# Reading an antibody interface on a BolA family transcriptional regulator

Our target is a BolA family transcriptional regulator, or possibly one domain of it: MDSEHIRALIEAGLVGASAQVGGDDGVHFQARVVYADFAGKLPLARHRMVYATLGDALGGEIHALSLQTLTPSEAASA

Our starting binder is an antibody Fv: VH: EVQLQQSGPELVKPGASVKVSCKASGYTYTDDFVYWVKQNHGESLEWIAYILPERDKTFYNQKFQGKATVTLDKSSSTAFMHLNSLTSEDSAVYYCARGWMIPEFWGQGTLVTVSA VL: QAVVTQESALTTSPGETVTLTCRSSTGALTEGDNANWVQEKPDHLFSGLIGVANKRIPGVPARFSGSLTGDKAVLTITGAQTEDEAIYFCALDLKSDWVFGGGTKLTVL

Structure prediction before any mutation:
Amino acid sequence: MDSEHIRALIEAGLVGASAQVGGDDGVHFQARVVYADFAGKLPLARHRMVYATLGDALGGEIHALSLQTLTPSEAASA
Amino acid sequence: EVQLQQSGPELVKPGASVKVSCKASGYTYTDDFVYWVKQNHGESLEWIAYILPERDKTFYNQKFQGKATVTLDKSSSTAFMHLNSLTSEDSAVYYCARGWMIPEFWGQGTLVTVSA
Amino acid sequence: QAVVTQESALTTSPGETVTLTCRSSTGALTEGDNANWVQEKPDHLFSGLIGVANKRIPGVPARFSGSLTGDKAVLTITGAQTEDEAIYFCALDLKSDWVFGGGTKLTVL
């Protein structure tokens, strides 16, 4: 599993989302996910939506994935 | 087999603090979230906080900001929740749980009773 | 503050299909809302079943399925087993909150 595969899974599972994924050791990753449908949701709900795209890979090939979950307007302010 | 073992029941006076522990075993590679959940008198459940162990990133339910502090000792796979300034409204069963998407594996619960 | 409502109790028989429901006091569930399901077996044995409406946790039997229909979340057990006798909690991901229901006691006779 590499960062590009994770990005592809996230973007396939959240149609319209944009993901940037990094990871320097091939098992611990971080992702910045921009998605309009995060609007008005708590971080917990946003994280749950992203993790649902990855299925059994979380806890297998992916040992940890930290998330930054933003709406387009939040991403523009950063 | 994943198992979460919590510390035993606490009986304390108002104004005191308690620290609940939660030791995980049976994991191979997983470094998933640790969740803390409150169950009020066998009724509703409320989430308190969750931690991503790898990044030491903690997220709190706004209702529990200042009330609860959660930490993790990665070397022993033991999570802790500290509750301060206890009142009778804090009397509840507290659960730790682990999982990525939802709380998947749960501890047995820790009864905290605050009585004058 | 949102209140999440579930049936207090349901009775079914082995082999039957049973449907548990979960509703928000704030009205119909919108497209962005989601549901999560956990099971409590005797002696406070909790485990996760389903997240994000319909995603089974690895190892959960295929007879458990989840869905959202416009105004509610649904957990369906297709071909109930005697070991499915438990309390089932839903938790809704609502706009500003994550809220658990009161639980449904399922009896399998």

The site centres on the target's helical residues P43, L44, A45, R48, Y51 and A52, with K41 and H63 nearby. Binder residues carry H: for the heavy chain or L: for the light chain, and unprefixed residues belong to the target. Numbering runs sequentially along each chain. Every structure and binding effect here is a computational prediction, not a laboratory measurement.

Each mutant is made from the baseline, the best design so far, and compared with it.

## The CDR3 loops and their neighbours

Is H:I102→W + L:K95→W predicted to be enhancing, neutral or detrimental? Detrimental. H:I102 rests against R48, whereas the tryptophan hardly reaches it, and L:95 only grazes the target with either side chain. The pose shifts, and despite new contacts elsewhere, CDR-H3 loses L58, A64 and A52. The extra bulk may fit poorly, but we cannot assign that to either edit.

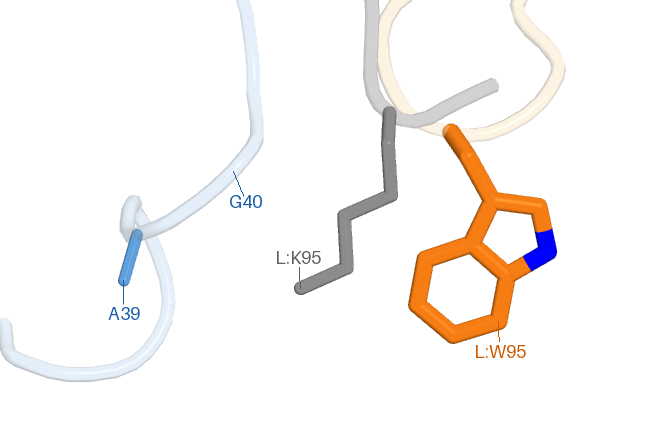
L:K95→W beside target A39 and G40, with the old side chain gray, the new one orange and target residues blue. Throughout, dashed lines are the polar contacts of just the one model drawn; only those that persist from model to model count as bonds in the text.

Would H:P103→I disrupt binding? Yes, severely: the prediction no longer settles on a reliable pose. This proline makes no lasting target contact, so its role may be to shape CDR-H3 by restricting the backbone.

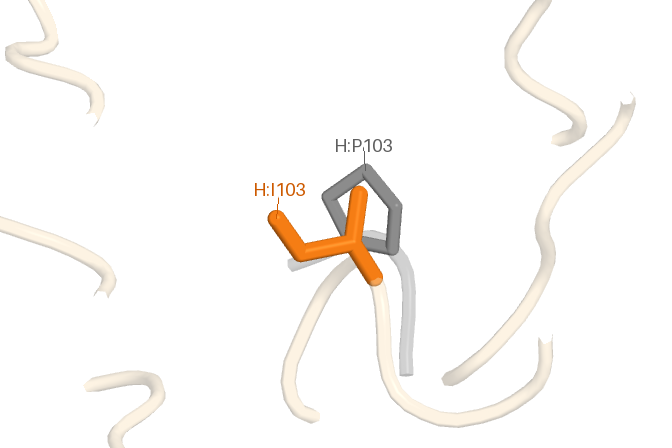
H:P103→I laid onto the baseline pose, with no target residue close enough to draw.

Does the H:M101→Y mutant bind more tightly than the baseline? No, predicted binding is weaker. Methionine lies against R48 and A52, and its backbone hydrogen-bonds to R48. Tyrosine keeps that bond and A52, adding Y51 and a hydrogen bond to the G55 backbone, but gives up the packing against R48. The contacts alone do not explain the decline.

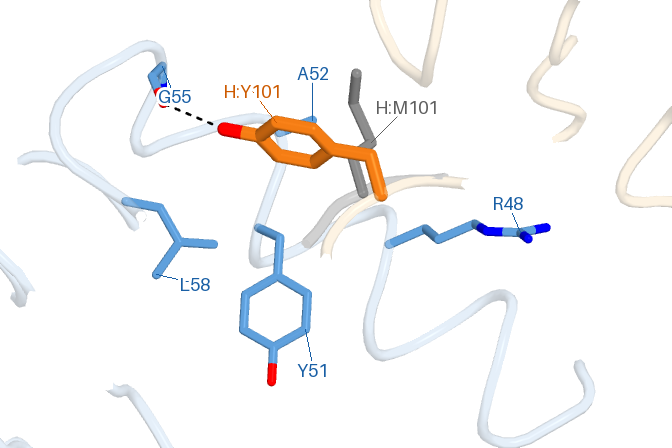
H:M101→Y with target R48, Y51, A52, G55 and L58.

How should we classify H:F33→L + L:G32→D? As neutral in the prediction. In CDR-H1, leucine meets L44 where phenylalanine met Y51. In CDR-L1, glycine's backbone hydrogen bond to K41 disappears, and the aspartate sits near the like-charged D37. H:I102 also leaves R48. These changes bring no net gain, and the baseline stays.

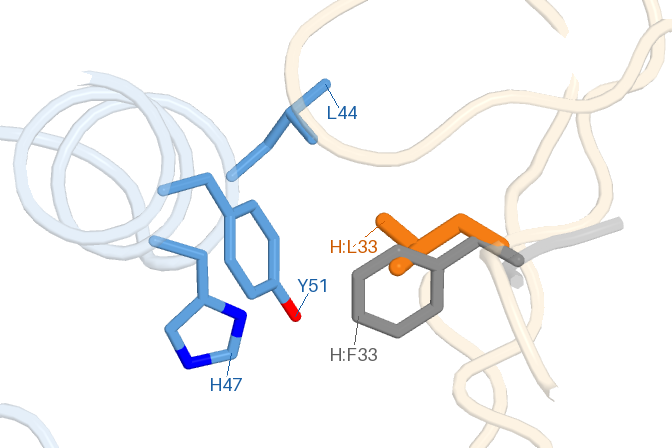
H:F33→L with target L44, H47 and Y51.

Would H:M101→P disrupt binding? No, modelled binding looks undisturbed. Proline loses the packing against R48 and A52 but keeps the backbone bond to R48. The pose shifts: H:W100 trades L58 and A64 for I62, and L:N36 hydrogen-bonds to R48. Such rearrangements may compensate, but methionine stays.

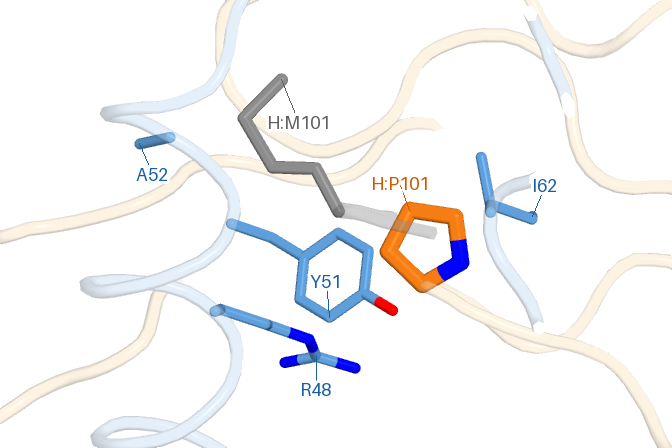
H:M101→P with target R48, Y51, A52 and I62.

Does H:W100→I + L:K95→G give tighter binding than the baseline? Yes, it is predicted to bind more tightly. Tryptophan contacts Y51, L58 and A64; in a shifted pose, isoleucine contacts Y51, I62 and H63. H:M101 moves from packing against R48 and A52 to Y51, while H:F33 gains P43 and H:F59 gains L42. L:95 remains marginal. Smaller side chains may let the surfaces settle together, though neither edit is tested alone. Both enter the baseline.

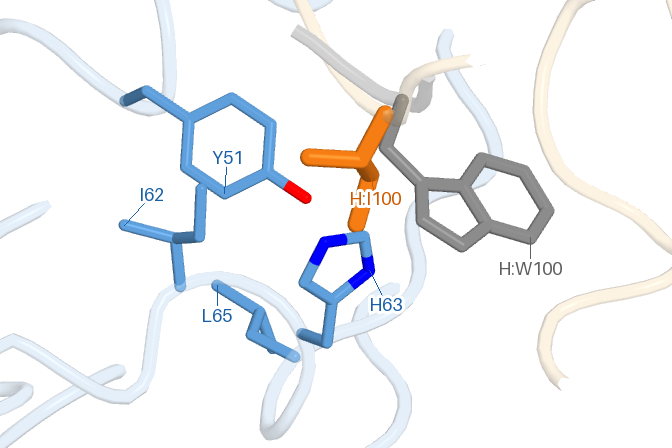
H:W100→I with target Y51, I62, H63 and L65, the old binder laid onto the new pose.

Is L:N36→W enhancing, neutral or detrimental for computed affinity? Strongly detrimental. This CDR-L1 asparagine now only brushes R48, and with tryptophan no dependable pose emerges. A light contact need not mean spare room: the large ring probably crowds its surroundings.

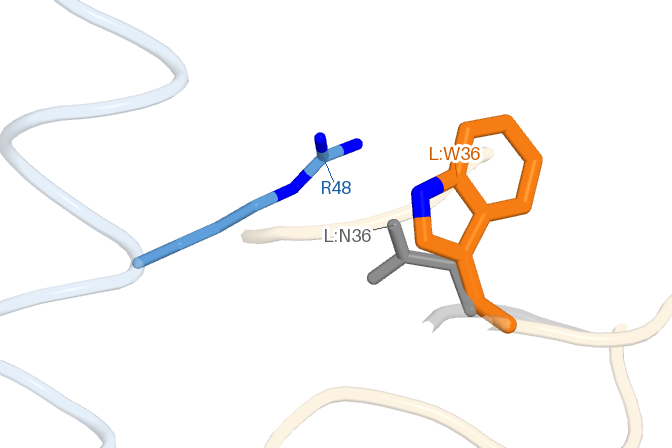
L:N36→W with target R48.

## CDR-H2 and CDR-H3 along the target helix

Would H:L52→W disrupt binding? No, it enhances predicted binding. This CDR-H2 leucine touches P43, while tryptophan covers both P43 and H47, plausibly because its broad face suits their rings. Elsewhere, H:W47 gains L42 and H:E54 hydrogen-bonds to S66, although H:E104 loses its bond to H63. The edit joins the baseline.

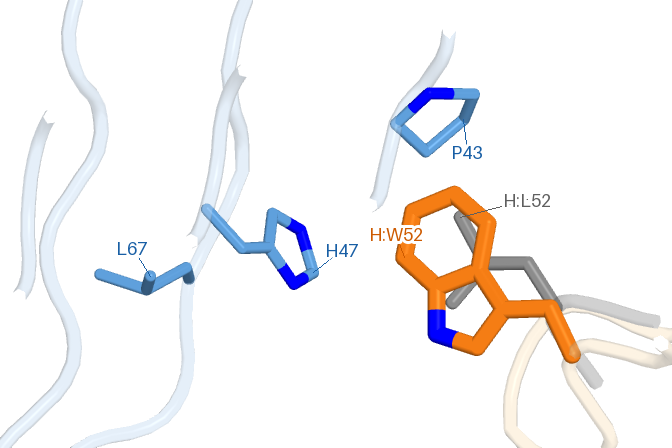
H:L52→W with target P43, H47 and L67.

Does the H:M101→A mutant bind more tightly? No, its computed binding is weaker. Methionine now reaches Y51 and I62; alanine keeps Y51 and the backbone bond to R48 but loses I62. That lost nonpolar contact may matter in this pose. Size alone is no guide, since on the earlier baseline tyrosine fared worse and proline held level.

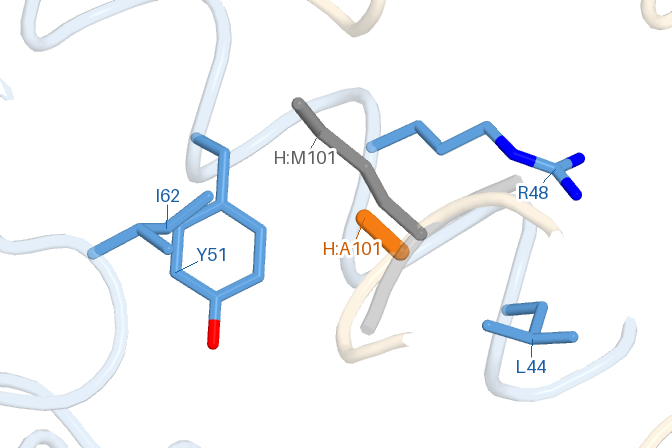
H:M101→A with target L44, R48, Y51 and I62.

What is the predicted effect of H:W52→D? Highly detrimental. Aspartate loses H47 and scarcely meets P43, while contacts from H:D32 to H63 and L:N36 to R48 also fade. Taken with leucine and tryptophan, this suggests that the patch rewards broad nonpolar cover, which a short, charged side chain cannot supply.

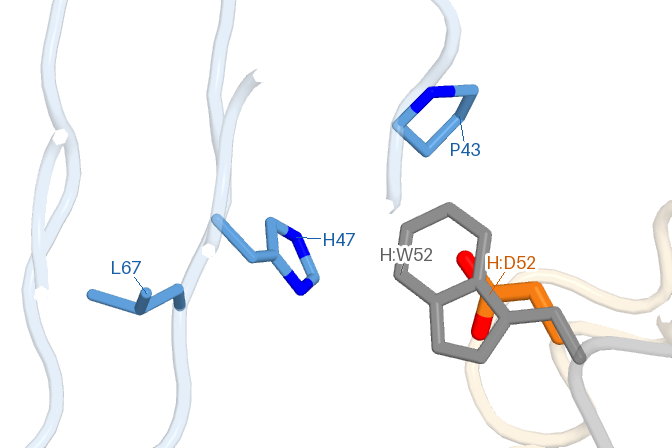
H:W52→D with target P43, H47 and L67.

Would H:P103→I disrupt binding on the present baseline? Yes, predicted binding again suffers badly. Neither residue holds a target contact, yet others rearrange: L:W98 moves from R48 to L44, and L:N36 also leaves R48. Once more, an indirect effect through loop shape seems likely.

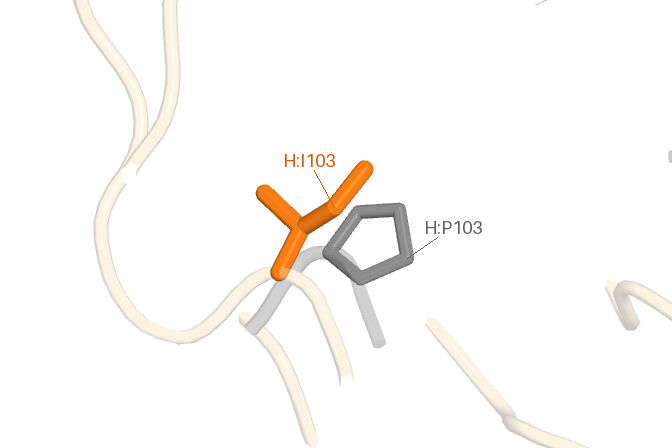
H:P103→I, with no target residue near enough to draw.

Does H:R55→W tighten binding? No, modelled binding is much weaker. The CDR-H2 arginine hydrogen-bonds to the backbone of L67, in a target strand, whereas tryptophan only skims that residue. H:F59 also loses L42. A long, flexible hydrogen-bond donor appears to suit this strand better than a rigid ring.

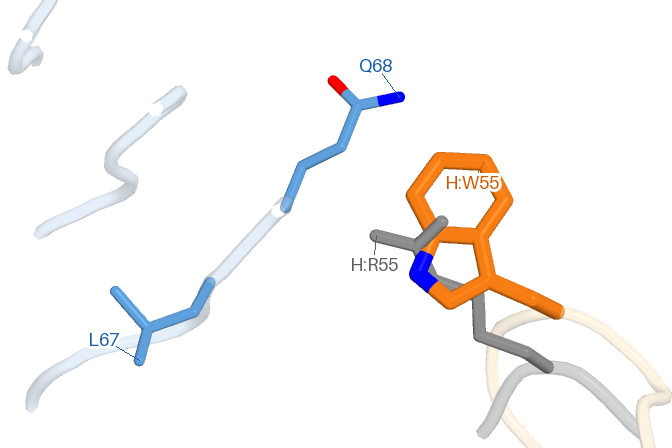
H:R55→W with target L67 and Q68.

## Around L42, L44 and R48

Is L:S96→N + L:W98→L enhancing, neutral or detrimental? Neutral, as computed. In CDR-L3, serine hardly touches G40, while asparagine lies against L42 and forms a backbone-to-backbone hydrogen bond with it. Leucine retains tryptophan's contact with R48. L:D97 gains a salt bridge to R48 as L:N36 loses contact there. The added bonds yield no clear advantage, so neither edit is kept.

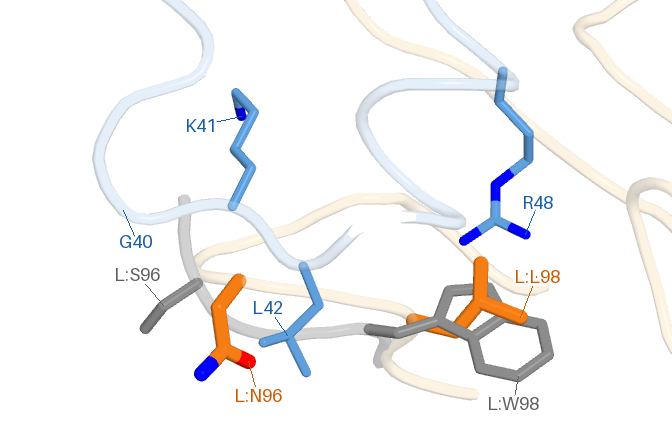
L:S96→N + L:W98→L with target G40, K41, L42 and R48.

Would H:Y50→E disrupt binding? Yes, the predicted loss is large. This CDR-H2 tyrosine both covers L44 and hydrogen-bonds to its backbone. Glutamate still touches L44 but loses the bond, and H:F59 loses L42. Placing a charge against leucine probably adds to the cost.

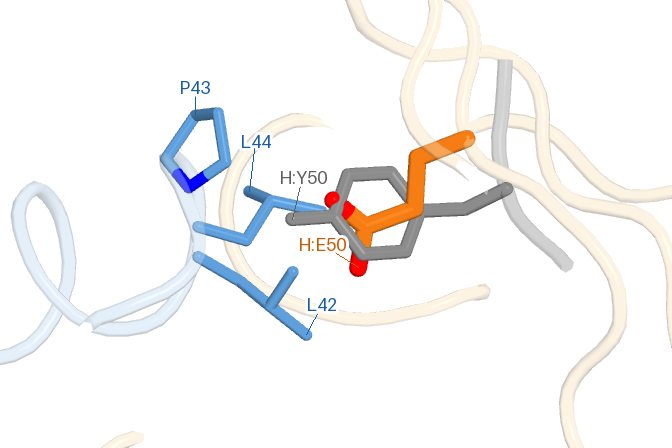
H:Y50→E with target L42, P43 and L44.

## CDR-H1 and the light-chain loops

Does the H:T28→I mutant bind more tightly than the baseline? Yes, in the prediction it does. Neither side chain makes lasting contact with the target. Nearby, H:D31 replaces H:D32 in touching and hydrogen-bonding to H63, while H:E54 loses its bond to S66. CDR-H1 may have adjusted, but the contacts do not clearly explain the gain. The edit is carried forward.

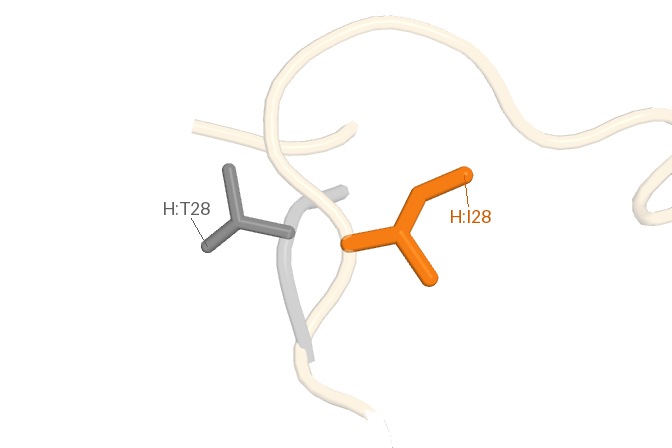
H:T28→I, with no target residue within drawing range.

How does L:V52→L + L:S96→T affect predicted affinity? It is strongly detrimental. The CDR-L2 valine fits against R48, Y51 and A52, and leucine loses A52. At L:96, both side chains only graze the target. A new salt bridge from L:K55 to D56 does not rescue the mutant. Valine's compact shape may suit the helix better, but we cannot separate the two edits.

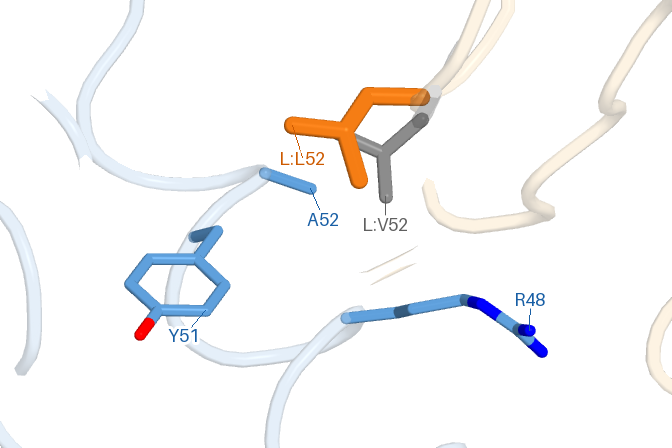
L:V52→L with target R48, Y51 and A52.

## What the target wants

The best design carries H:T28→I + H:L52→W + H:W100→I + L:K95→G. It is predicted to bind far better than the start, with a confidently modelled interface.

Its sequence is: VH: EVQLQQSGPELVKPGASVKVSCKASGYIYTDDFVYWVKQNHGESLEWIAYIWPERDKTFYNQKFQGKATVTLDKSSSTAFMHLNSLTSEDSAVYYCARGIMIPEFWGQGTLVTVSA VL: QAVVTQESALTTSPGETVTLTCRSSTGALTEGDNANWVQEKPDHLFSGLIGVANKRIPGVPARFSGSLTGDKAVLTITGAQTEDEAIYFCALDLGSDWVFGGGTKLTVL

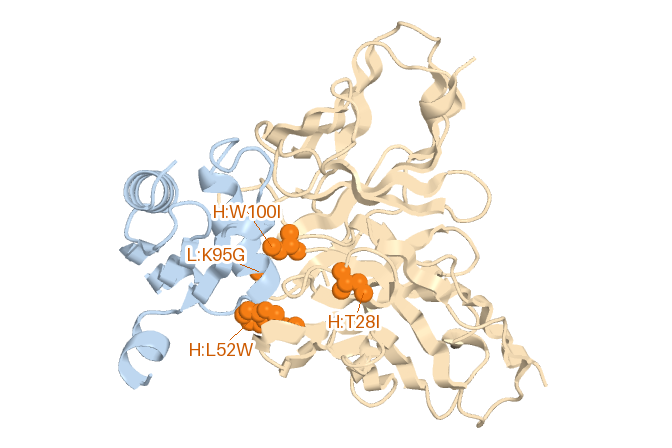
The whole final complex, with the target pale blue, the binder pale orange and side chains that differ from the start as orange spheres.

The predictions favor aromatic cover over the target's L42, P43, L44 and H47. H:W52 spans P43 and H47, and H:Y50 supplies both a ring and a hydrogen bond at L44, with H:F33, H:Y35, H:W47 and H:F59 around them. At Y51 and I62, they favor medium-sized nonpolar side chains, H:I100 and H:M101. R48 takes a salt bridge from L:D93, a backbone hydrogen bond from H:M101, and packing from L:V52 and L:W98, while H63 meets H:Y29 and H:D31.

They also favor keeping proline at H:103, isoleucine at H:28 and arginine at H:55, although none is a firm contact in the final model. They argue against acidic side chains at H:50 and H:52, tryptophan at L:36 or H:55, and tyrosine or alanine at H:101. An added hydrogen bond or salt bridge is no guarantee of tighter predicted binding.